Editing an antibody against a DUF1018 domain-containing protein

The target was a DUF1018 domain-containing protein from Xanthomonadaceae, and the sequence used here may be just one domain of it.

Target sequence: MADRDFHISKPLVKALRRYAHGTKGLDEPTYRLHLQAVGATSTLNLTRGQHEALLARLRALPDAPRKAQGRAA

The binder was an antibody Fv, a pair of heavy and light variable domains.

Starting design: VH: EVQLVQSGAEVKKPGSSVKVSCKASGYTSSTYGISWVRQAPGQGLEWMGVIITVYDFTNYAQKFQGRVTITADESTSTAYMELSSLRSEDTAVYYCARREGILSPEATYWGQGTLVTVSS VL: NFMLTQPHSVSESPGKTVTISCTRSSGSIGSGPVQWYQQRPGSAPTTVIYENNKRASGVPDRFSGSIDSSSNSASLTISGLKTEDEADYYCQSDDRSSISSVFGGGTKLTVL

A model of the two together, with the target as the first chain:
């Protein structure tokens, strides 16, 4: 079994969502488009490989303005 | 190619703190984890904690919870480990170790180690 | 929340084969990939095996790794033993429930 096929842990799920919605300011529909682009149906079901691909996509986005970074998505 | 260069040896008094740095070169991705591992004289490797830099996510071994702080500065590609309330049993070589990709077990790169001596 | 147990020491003659075991105390050895590190005296550890059985770059093919579900253990096997193989060897696997690492206690390999 390749290590990249294992699901990511729950603490990483929480950290990733905070990064996507807070730091990057994505709303839920936009976040879900990025999930779909890496072949995932939910954050809870991300494999390690999908997580790395998703993070690469989010990292390429500009950070949200400071006011928006403080909001929960 | 990734190289990890750590700060130099330190001699500390009991009750003080130490902060060890670990500078990475040749790799700038923020999708990696930096672990800190120590080794007391004649003893084995002991995991202290990890930072996942992009998330500023940290997790510490319970033994060190409350005394250790791991941080990173992405602008300088440097991670730090600070251990407070030092005791003689904290005398050890402290290593940083970096894994390619988040939670990827691919080849781990190790720093050269930093000797911290705690004596009165 | 598990331990990895290694023999404290092993020894064998040049040219022979040695196997170092790494037994997981709870949960399956197959639930997370196992790494093996070599540490020569006075030096930092270096990776020899990752993901159970993959050799790190530059590691000779006489080093091999395996896992065995029936004994709940991993093994590092070194064939054609050379004097430069004399070192401490550590297994490692992650505790996937908490994003923490577990190291075995280490095995001193002596090449006589």
């Amino acid at each position: 079994m390749a290590d990249r096929d294992f699901h990511i842990s729950k603490p990483l799920v929480k950290a990733l969502r905070r990064y996507a919605h807070g730091t990057k300011g994505l709303d839920e529909p936009t976040y879900r488009l990025h999930l779909q682009a890496v072949g995932a149906t939910s954050t809870l079901n991300l494999t390690r490989g999908q997580h790395e691909a998703l993070l690469a996509r989010l990292r390429a986005l500009p950070d949200a303005p400071r006011k928006a970074q403080g909001r929960a998505a | 190619e990734v190289q990890l260069v750590q700060s130099g040896a330190e001699v500390k008094k009991p009750g003080s703190s130490v902060k060890v740095s670990c500078k990475a070169s040749g790799y700038t991705s923020s999708t990696y984890g930096i672990s800190w591992v120590r080794q007391a004289p004649g003893q084995g490797l002991e995991w202290m904690g990890v930072i996942i830099t992009v998330y500023d996510f940290t997790n510490y071994a319970q033994k060190f919870q409350g005394r250790v702080t791991i941080t990173a500065d992405e602008s300088t590609s440097t991670a730090y480990m600070e251990l407070s309330s030092l005791r003689s049993e904290d005398t050890a070589v402290y290593y940083c170790a970096r894994r390619e990709g988040i939670l990827s077990p691919e080849a781990t790169y190790w720093g050269q180690g930093t000797l911290v001596t705690v004596s009165s | 929340n598990f331990m990895l147990t290694q023999p404290h020491s092993v020894s064998e003659s040049p040219g022979k084969t040695v196997t170092i075991s790494c037994t997981r105390s709870s949960g399956s050895i197959g639930s997370g990939p196992v790494q093996w590190y070599q540490q020569r005296p006075g030096s930092a550890p270096t990776t020899v095996i990752y993901e159970n059985n993959k050799r790190a770059s530059g590691v000779p093919d006489r080093f091999s790794g395996s896992i065995d579900s029936s004994s709940n253990s991993a093994s590092l096997t070194i064939s054609g033993l050379k004097t430069e193989d004399e070192a401490d060897y550590y297994c490692q696997s992650d505790d996937r429930s908490s994003i923490s690492s577990v190291f075995g206690g280490g095995t001193k390999l002596t090449v006589l």

The site on the target was mostly helical. It included the nonpolar and aromatic residues P11, L12, A15, L16, Y19 and L55, the polar or charged residues D3, R4, R48, H51, E52 and R59, and a loop from F6 to S9. Numbering runs sequentially along each chain rather than following an antibody scheme. Binder residues are labelled heavy or light, and all others belong to the target.

The structures and binding effects described here came from computed predictions, not measurements. A script chose each replacement and applied it to the best design so far.

Trial 1 made the replacement heavy Y55T in CDR-H2, and the variant was predicted to bind the target far worse. The tyrosine had nestled among L12, A15, L16, Y19, H51 and L55, with a hydrogen bond to H51. With threonine, no reliable bound arrangement emerged. Such a short side chain probably could not cover the nonpolar surface or reach the histidine.

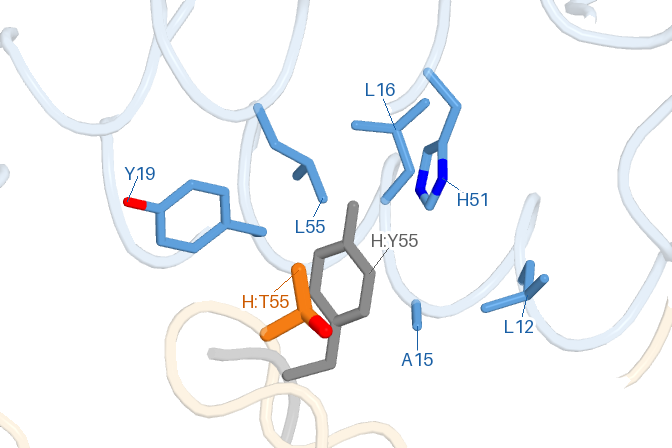
Heavy Y55T, with the old side chain in gray, the new one in orange, and target residues L12, A15, L16, Y19, H51 and L55 in blue. Each close-up shows one of several predicted models, with close polar atoms joined by dashes; only those that persist from model to model count as bonds in the text.

So here was the deal with trial 2, heavy I102L in CDR-H3: predicted binding stayed about the same. Isoleucine had rested against H51, while leucine reached both H51 and L55. The two are alike in size and greasiness, which may be why the added contact made no clear difference. The replacement was not kept.

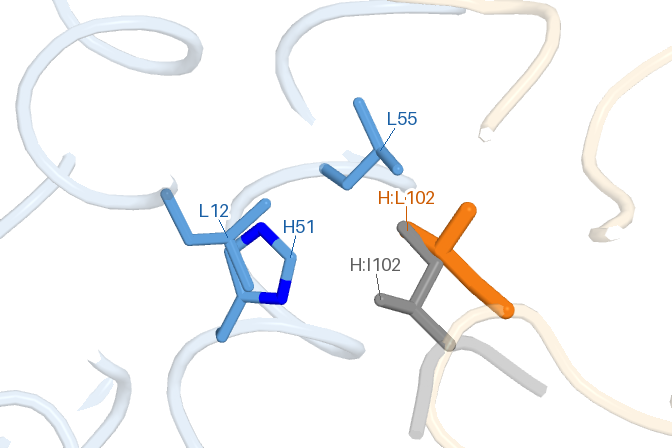
Heavy I102L with target residues L12, H51 and L55.

Trial 3 produced mutant heavy Y55W; modelled binding was greatly diminished. The variant could not be placed on the target with confidence, so its contacts were unknown. Tryptophan is aromatic, but its double ring may have been too bulky for the tyrosine's space around L12, Y19 and L55, and it has no hydroxyl to offer H51.

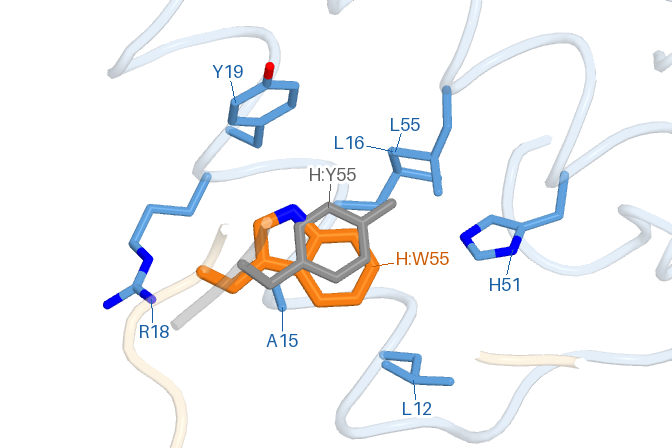
Heavy Y55W among target residues L12, A15, L16, R18, Y19, H51 and L55.

Relative to the best design so far, trial 4's heavy G101L in CDR-H3 seemed to leave predicted complex formation unaffected. Glycine had only grazed E52, and leucine found no lasting partner on the target. The extra nonpolar bulk apparently had nothing to cover, and glycine stayed.

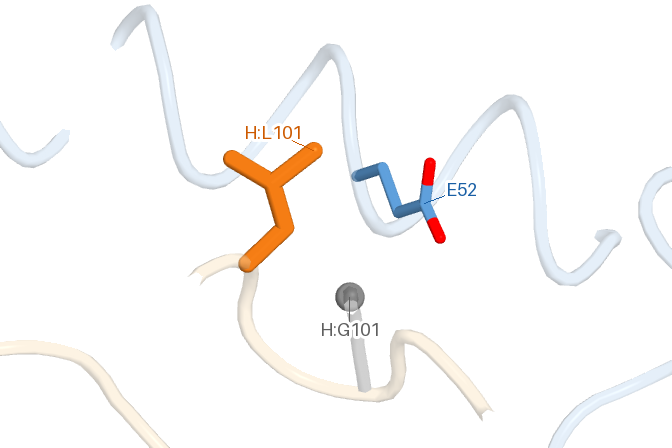
Heavy G101L with target residue E52.

In trial 5, the heavy Y55R variant was predicted to bind worse, and its position on the target was uncertain. Arginine is long and can donate hydrogen bonds, but taking over the tyrosine's place would put a positive charge among L12, L16 and L55. Stripping water from that charge would probably be costly.

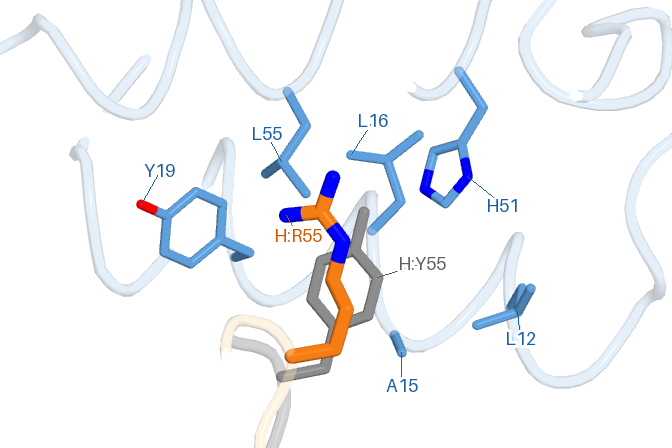
Heavy Y55R laid onto the earlier design's pose, with target residues L12, A15, L16, Y19, H51 and L55.

The story of trial 6, heavy Y55N, was weaker predicted binding. No dependable model of the complex came out of it. Asparagine can form hydrogen bonds, but its small polar amide was unlikely to match either the tyrosine's reach toward H51 or its broad contact with the target's leucines.

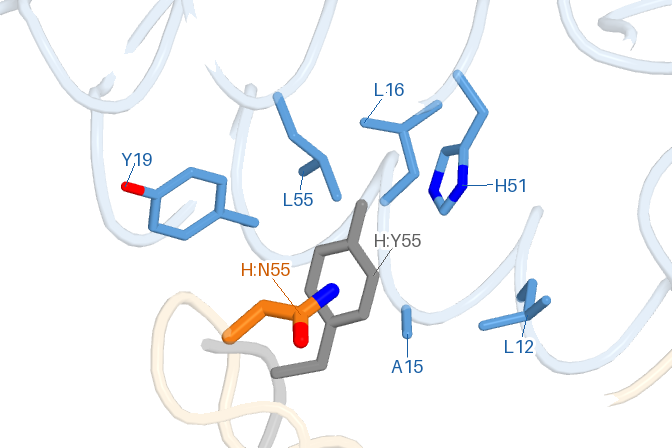
Heavy Y55N with target residues L12, A15, L16, Y19, H51 and L55.

Trial 7 gave mutant heavy V54W in CDR-H2; computed binding fell sharply. Valine had sat against Y19 and L55, whereas the tryptophan variant had no convincing placement. One plausible reading is that the large ring crowded this surface and disturbed the seating of heavy Y55 next door.

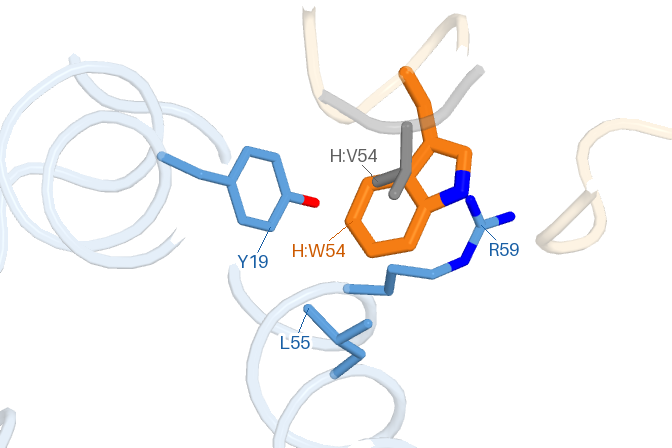
Heavy V54W with target residues Y19, L55 and R59.

Compared with the best design so far, heavy G101K in trial 8 appeared to make little difference to modelled complex formation. Lysine lay against E52, which glycine had only brushed, but no salt bridge appeared. Opposite charges often gain little by being close when water can surround both, and that may have applied here. Lysine was not adopted.

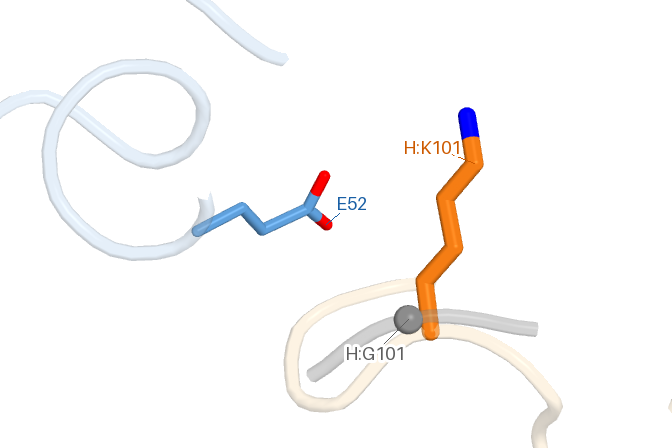
Heavy G101K with target residue E52.

Trial 9's variant, heavy S104N in CDR-H3, was predicted to bind about as well. Both small polar side chains made only glancing contact with E52. Elsewhere, light P33 met R48 and light S97 met S9, but these additions brought no clear benefit. The starting design remained the best design so far.

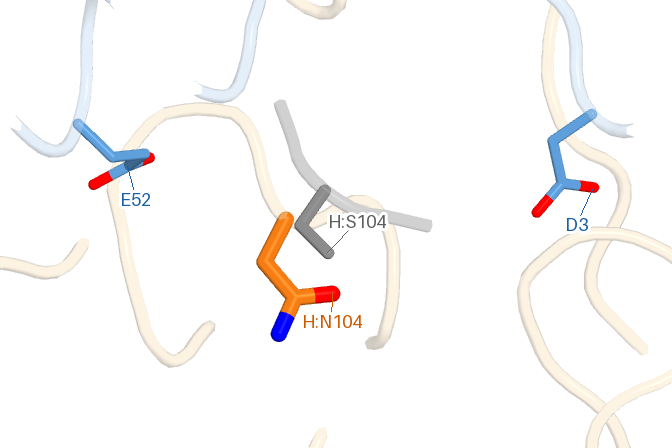
Heavy S104N with target residues D3 and E52.

Here was the result for heavy Y55H in trial 10: it was expected to bind worse. The variant's bound arrangement was too uncertain to read. Histidine retains a flat ring, but it is shorter and more polar than tyrosine, so it probably could not both fill the nonpolar patch and bond to H51.

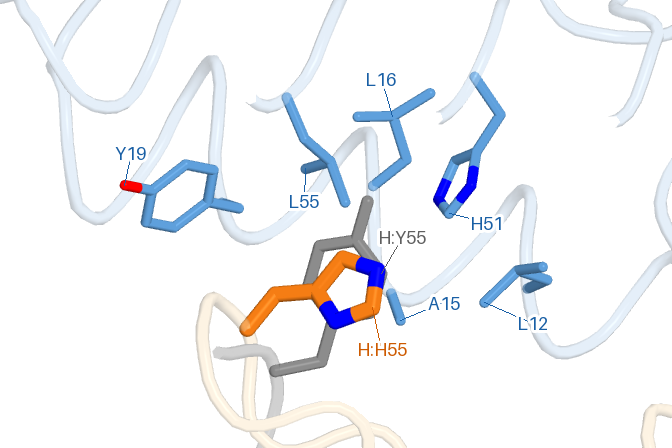
Heavy Y55H among target residues L12, A15, L16, Y19, H51 and L55.

Trial 11 produced mutant heavy L103S in CDR-H3; predicted binding was enhanced. Leucine had leaned on R48, with a backbone hydrogen bond to the same residue. Serine kept the contact without that bond, and heavy V54 gained a contact with R59. Removing bulk may have let the antibody settle more comfortably against the target. This became the best design so far.

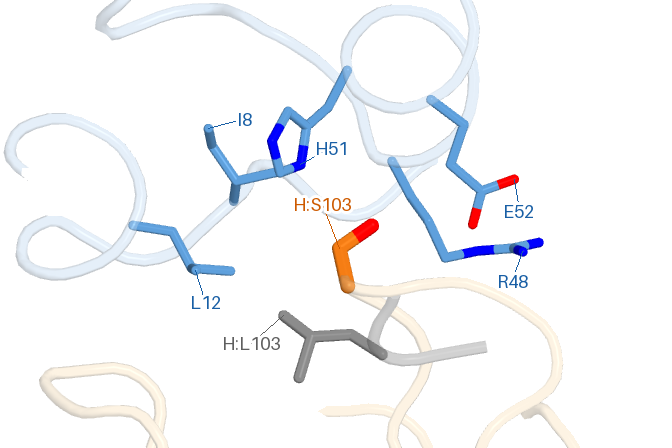
Heavy L103S with target residues I8, L12, R48, H51 and E52.

Relative to that design, trial 12's light R96L in CDR-L3 seemed to disfavor predicted complex formation. Arginine had only skimmed S9 by this stage, while leucine lay against F6, so the contacts did not explain the loss. In the starting design the arginine had hydrogen-bonded to the backbone of H7, hinting at a polar role that leucine could not fill. Arginine stayed.

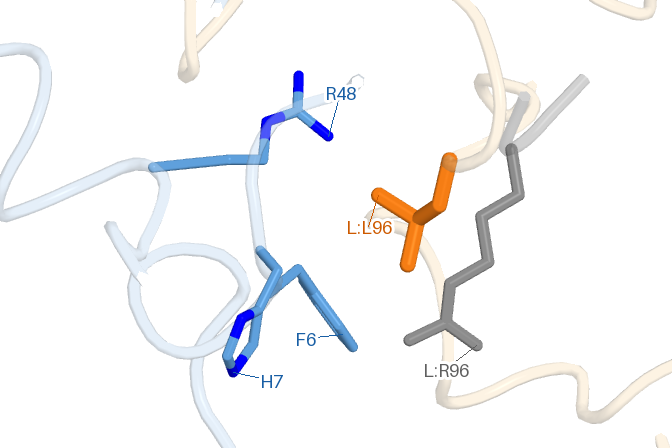
Light R96L with target residues F6, H7 and R48.

In trial 13, the heavy F57L variant, altered in CDR-H2, was predicted to bind better. Phenylalanine had pressed on P11, whereas leucine only brushed P11, L12 and A15. Heavy S103 gained contact with E52, and heavy S30 lost its hydrogen bond to R59. This mixed exchange offered no clear explanation, though a smaller, more flexible side chain may have eased the fit against the helix. The replacement was carried forward alongside heavy L103S.

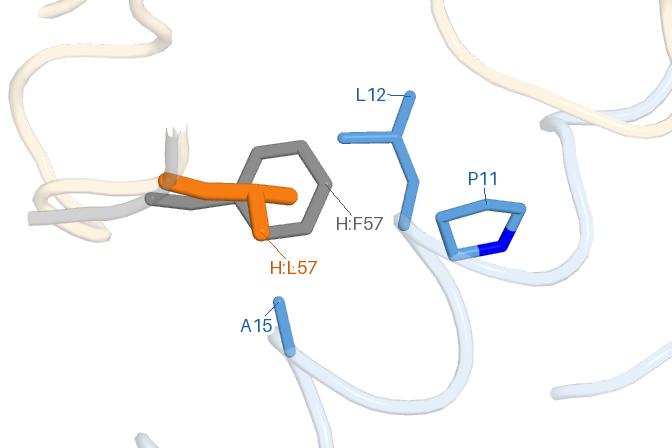
Heavy F57L with target residues P11, L12 and A15.

So here was the deal with light N52D, in CDR-L2, in trial 14: computed binding was about the same. Asparagine had made no consistent contact, while aspartate formed a salt bridge with R4. Light G30 also gained a backbone hydrogen bond to R4, and heavy P105 and light P33 met R48. The cost of drawing charged groups out of water may have offset these gains. The replacement was set aside.

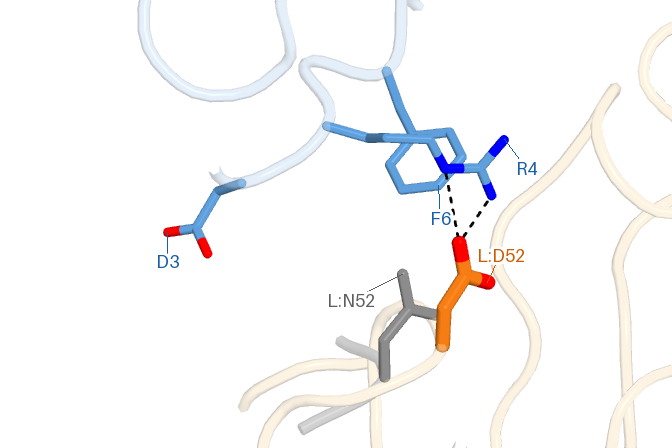
Light N52D with target residues D3, R4 and F6.

Trial 15 made mutant heavy I102L again, now on the updated design; predicted binding was preserved. Isoleucine had contacted H51 and L55 and made a backbone hydrogen bond to E52. Leucine retained only the hydrogen bond, suggesting that the exact packing at this position mattered little. Isoleucine remained.

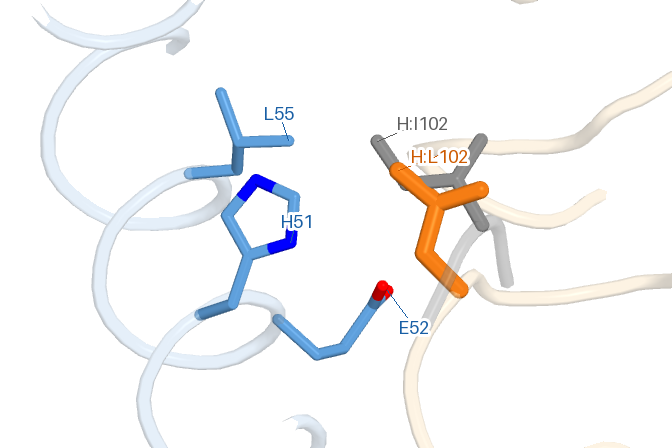
Heavy I102L with target residues H51, E52 and L55.

Against the best design so far, heavy S103A in trial 16 seemed to favor modelled complex formation. Serine had touched R48, H51 and E52, with a hydrogen bond to H51 and backbone hydrogen bonds to R48 and E52. Alanine gave these up and rested on L12. Meanwhile heavy I102 moved from H51 to R4 and R48, and heavy E106 formed a salt bridge with R48. A methyl group suits a leucine neighbor, and the rearranged loop contacts may have outweighed the lost bonds. Alanine was carried forward.

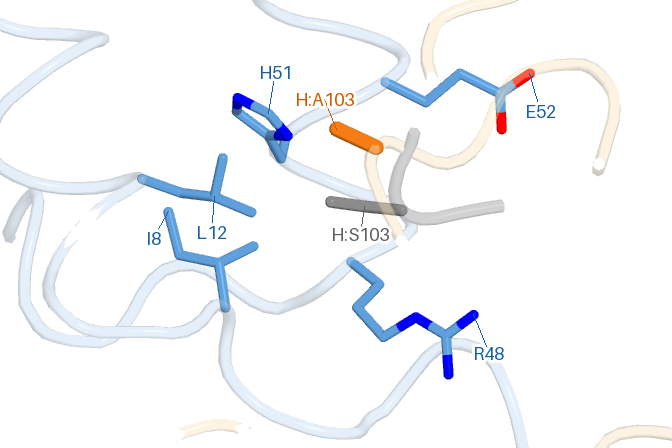
Heavy S103A with target residues I8, L12, R48, H51 and E52.

The heavy V54I variant of trial 17 was predicted to bind worse. Isoleucine met Y19, L55 and R59 just as valine had, but the salt bridge between heavy E106 and R48 disappeared. The local contacts did not account for the decline, although one extra carbon in a snug spot could have shifted the wider interface. Valine was retained.

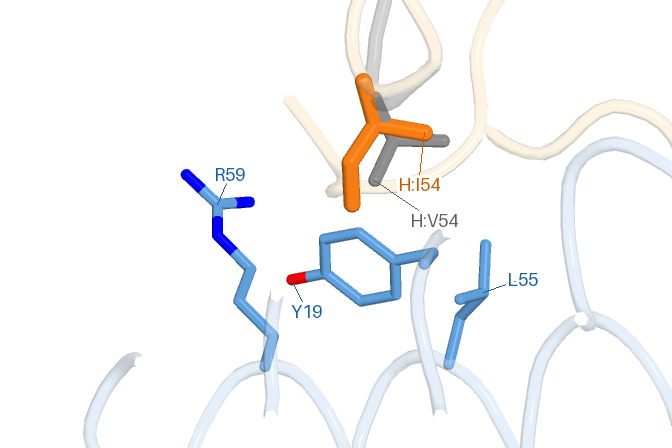
Heavy V54I with target residues Y19, L55 and R59.

For heavy I102T in trial 18, the upshot was weaker predicted binding. Isoleucine had lain against R4 and R48, whereas threonine only grazed L12 and H51. Heavy T31 picked up L55, but heavy E106 lost its salt bridge with R48. A larger nonpolar side chain may have been better at covering the arginines' carbon stems and steadying the loop. The replacement was dropped.

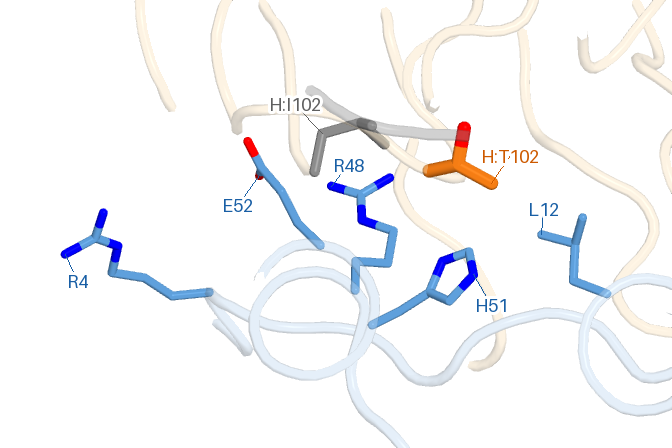
Heavy I102T with target residues R4, L12, R48, H51 and E52.

The best design overall came from trial 16. It differed from the start by heavy F57L and heavy L103A, the latter reached by way of serine. It was predicted to bind far better than the starting design, with moderate confidence in the modelled interface.

Final design: VH: EVQLVQSGAEVKKPGSSVKVSCKASGYTSSTYGISWVRQAPGQGLEWMGVIITVYDLTNYAQKFQGRVTITADESTSTAYMELSSLRSEDTAVYYCARREGIASPEATYWGQGTLVTVSS VL: NFMLTQPHSVSESPGKTVTISCTRSSGSIGSGPVQWYQQRPGSAPTTVIYENNKRASGVPDRFSGSIDSSSNSASLTISGLKTEDEADYYCQSDDRSSISSVFGGGTKLTVL

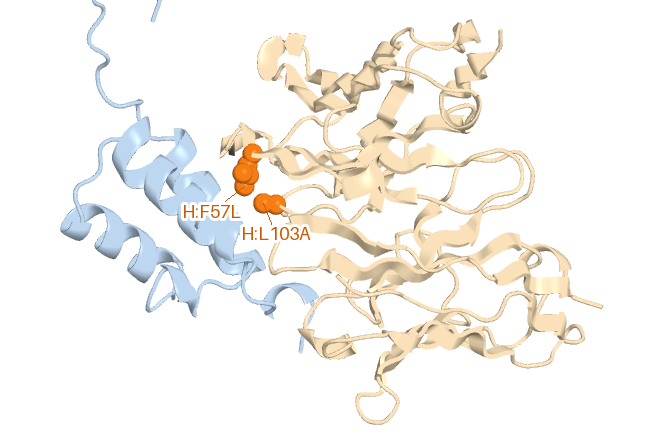
The whole final complex, with the target in pale blue, the binder in pale orange, and the changed side chains, heavy L57 and heavy A103, as orange spheres.

For this target, the predictions favored an interface built around heavy Y55, with its ring among L12, A15, L16, Y19 and L55 and a hydrogen bond to H51. Threonine, tryptophan, arginine, asparagine and histidine all fared worse there. Beside it, they favored a compact valine at heavy 54 against Y19, L55 and R59, over the larger isoleucine and especially tryptophan.

The predicted gains came from trimming side chains: leucine over phenylalanine at heavy 57, and a small residue at heavy 103, where alanine against L12 did best. Heavy 102 accepted isoleucine or leucine in earlier designs, while threonine was a step down in the final one. Light 96 did better with arginine than with leucine, and in the final model it lay against F6 and H7 and bonded to the H7 backbone. That model also paired heavy E106 with R48, heavy E74 with R59 and light K54 with D3, though no trial replaced those binder residues.

Replacements at heavy 101, heavy 104 and light 52 made little predicted difference, even when they added contacts. On the whole, the predictions favored keeping the tyrosine, using modestly sized nonpolar side chains at heavy 54, 57, 102 and 103, and avoiding extra bulk at heavy 54, 57 and 103.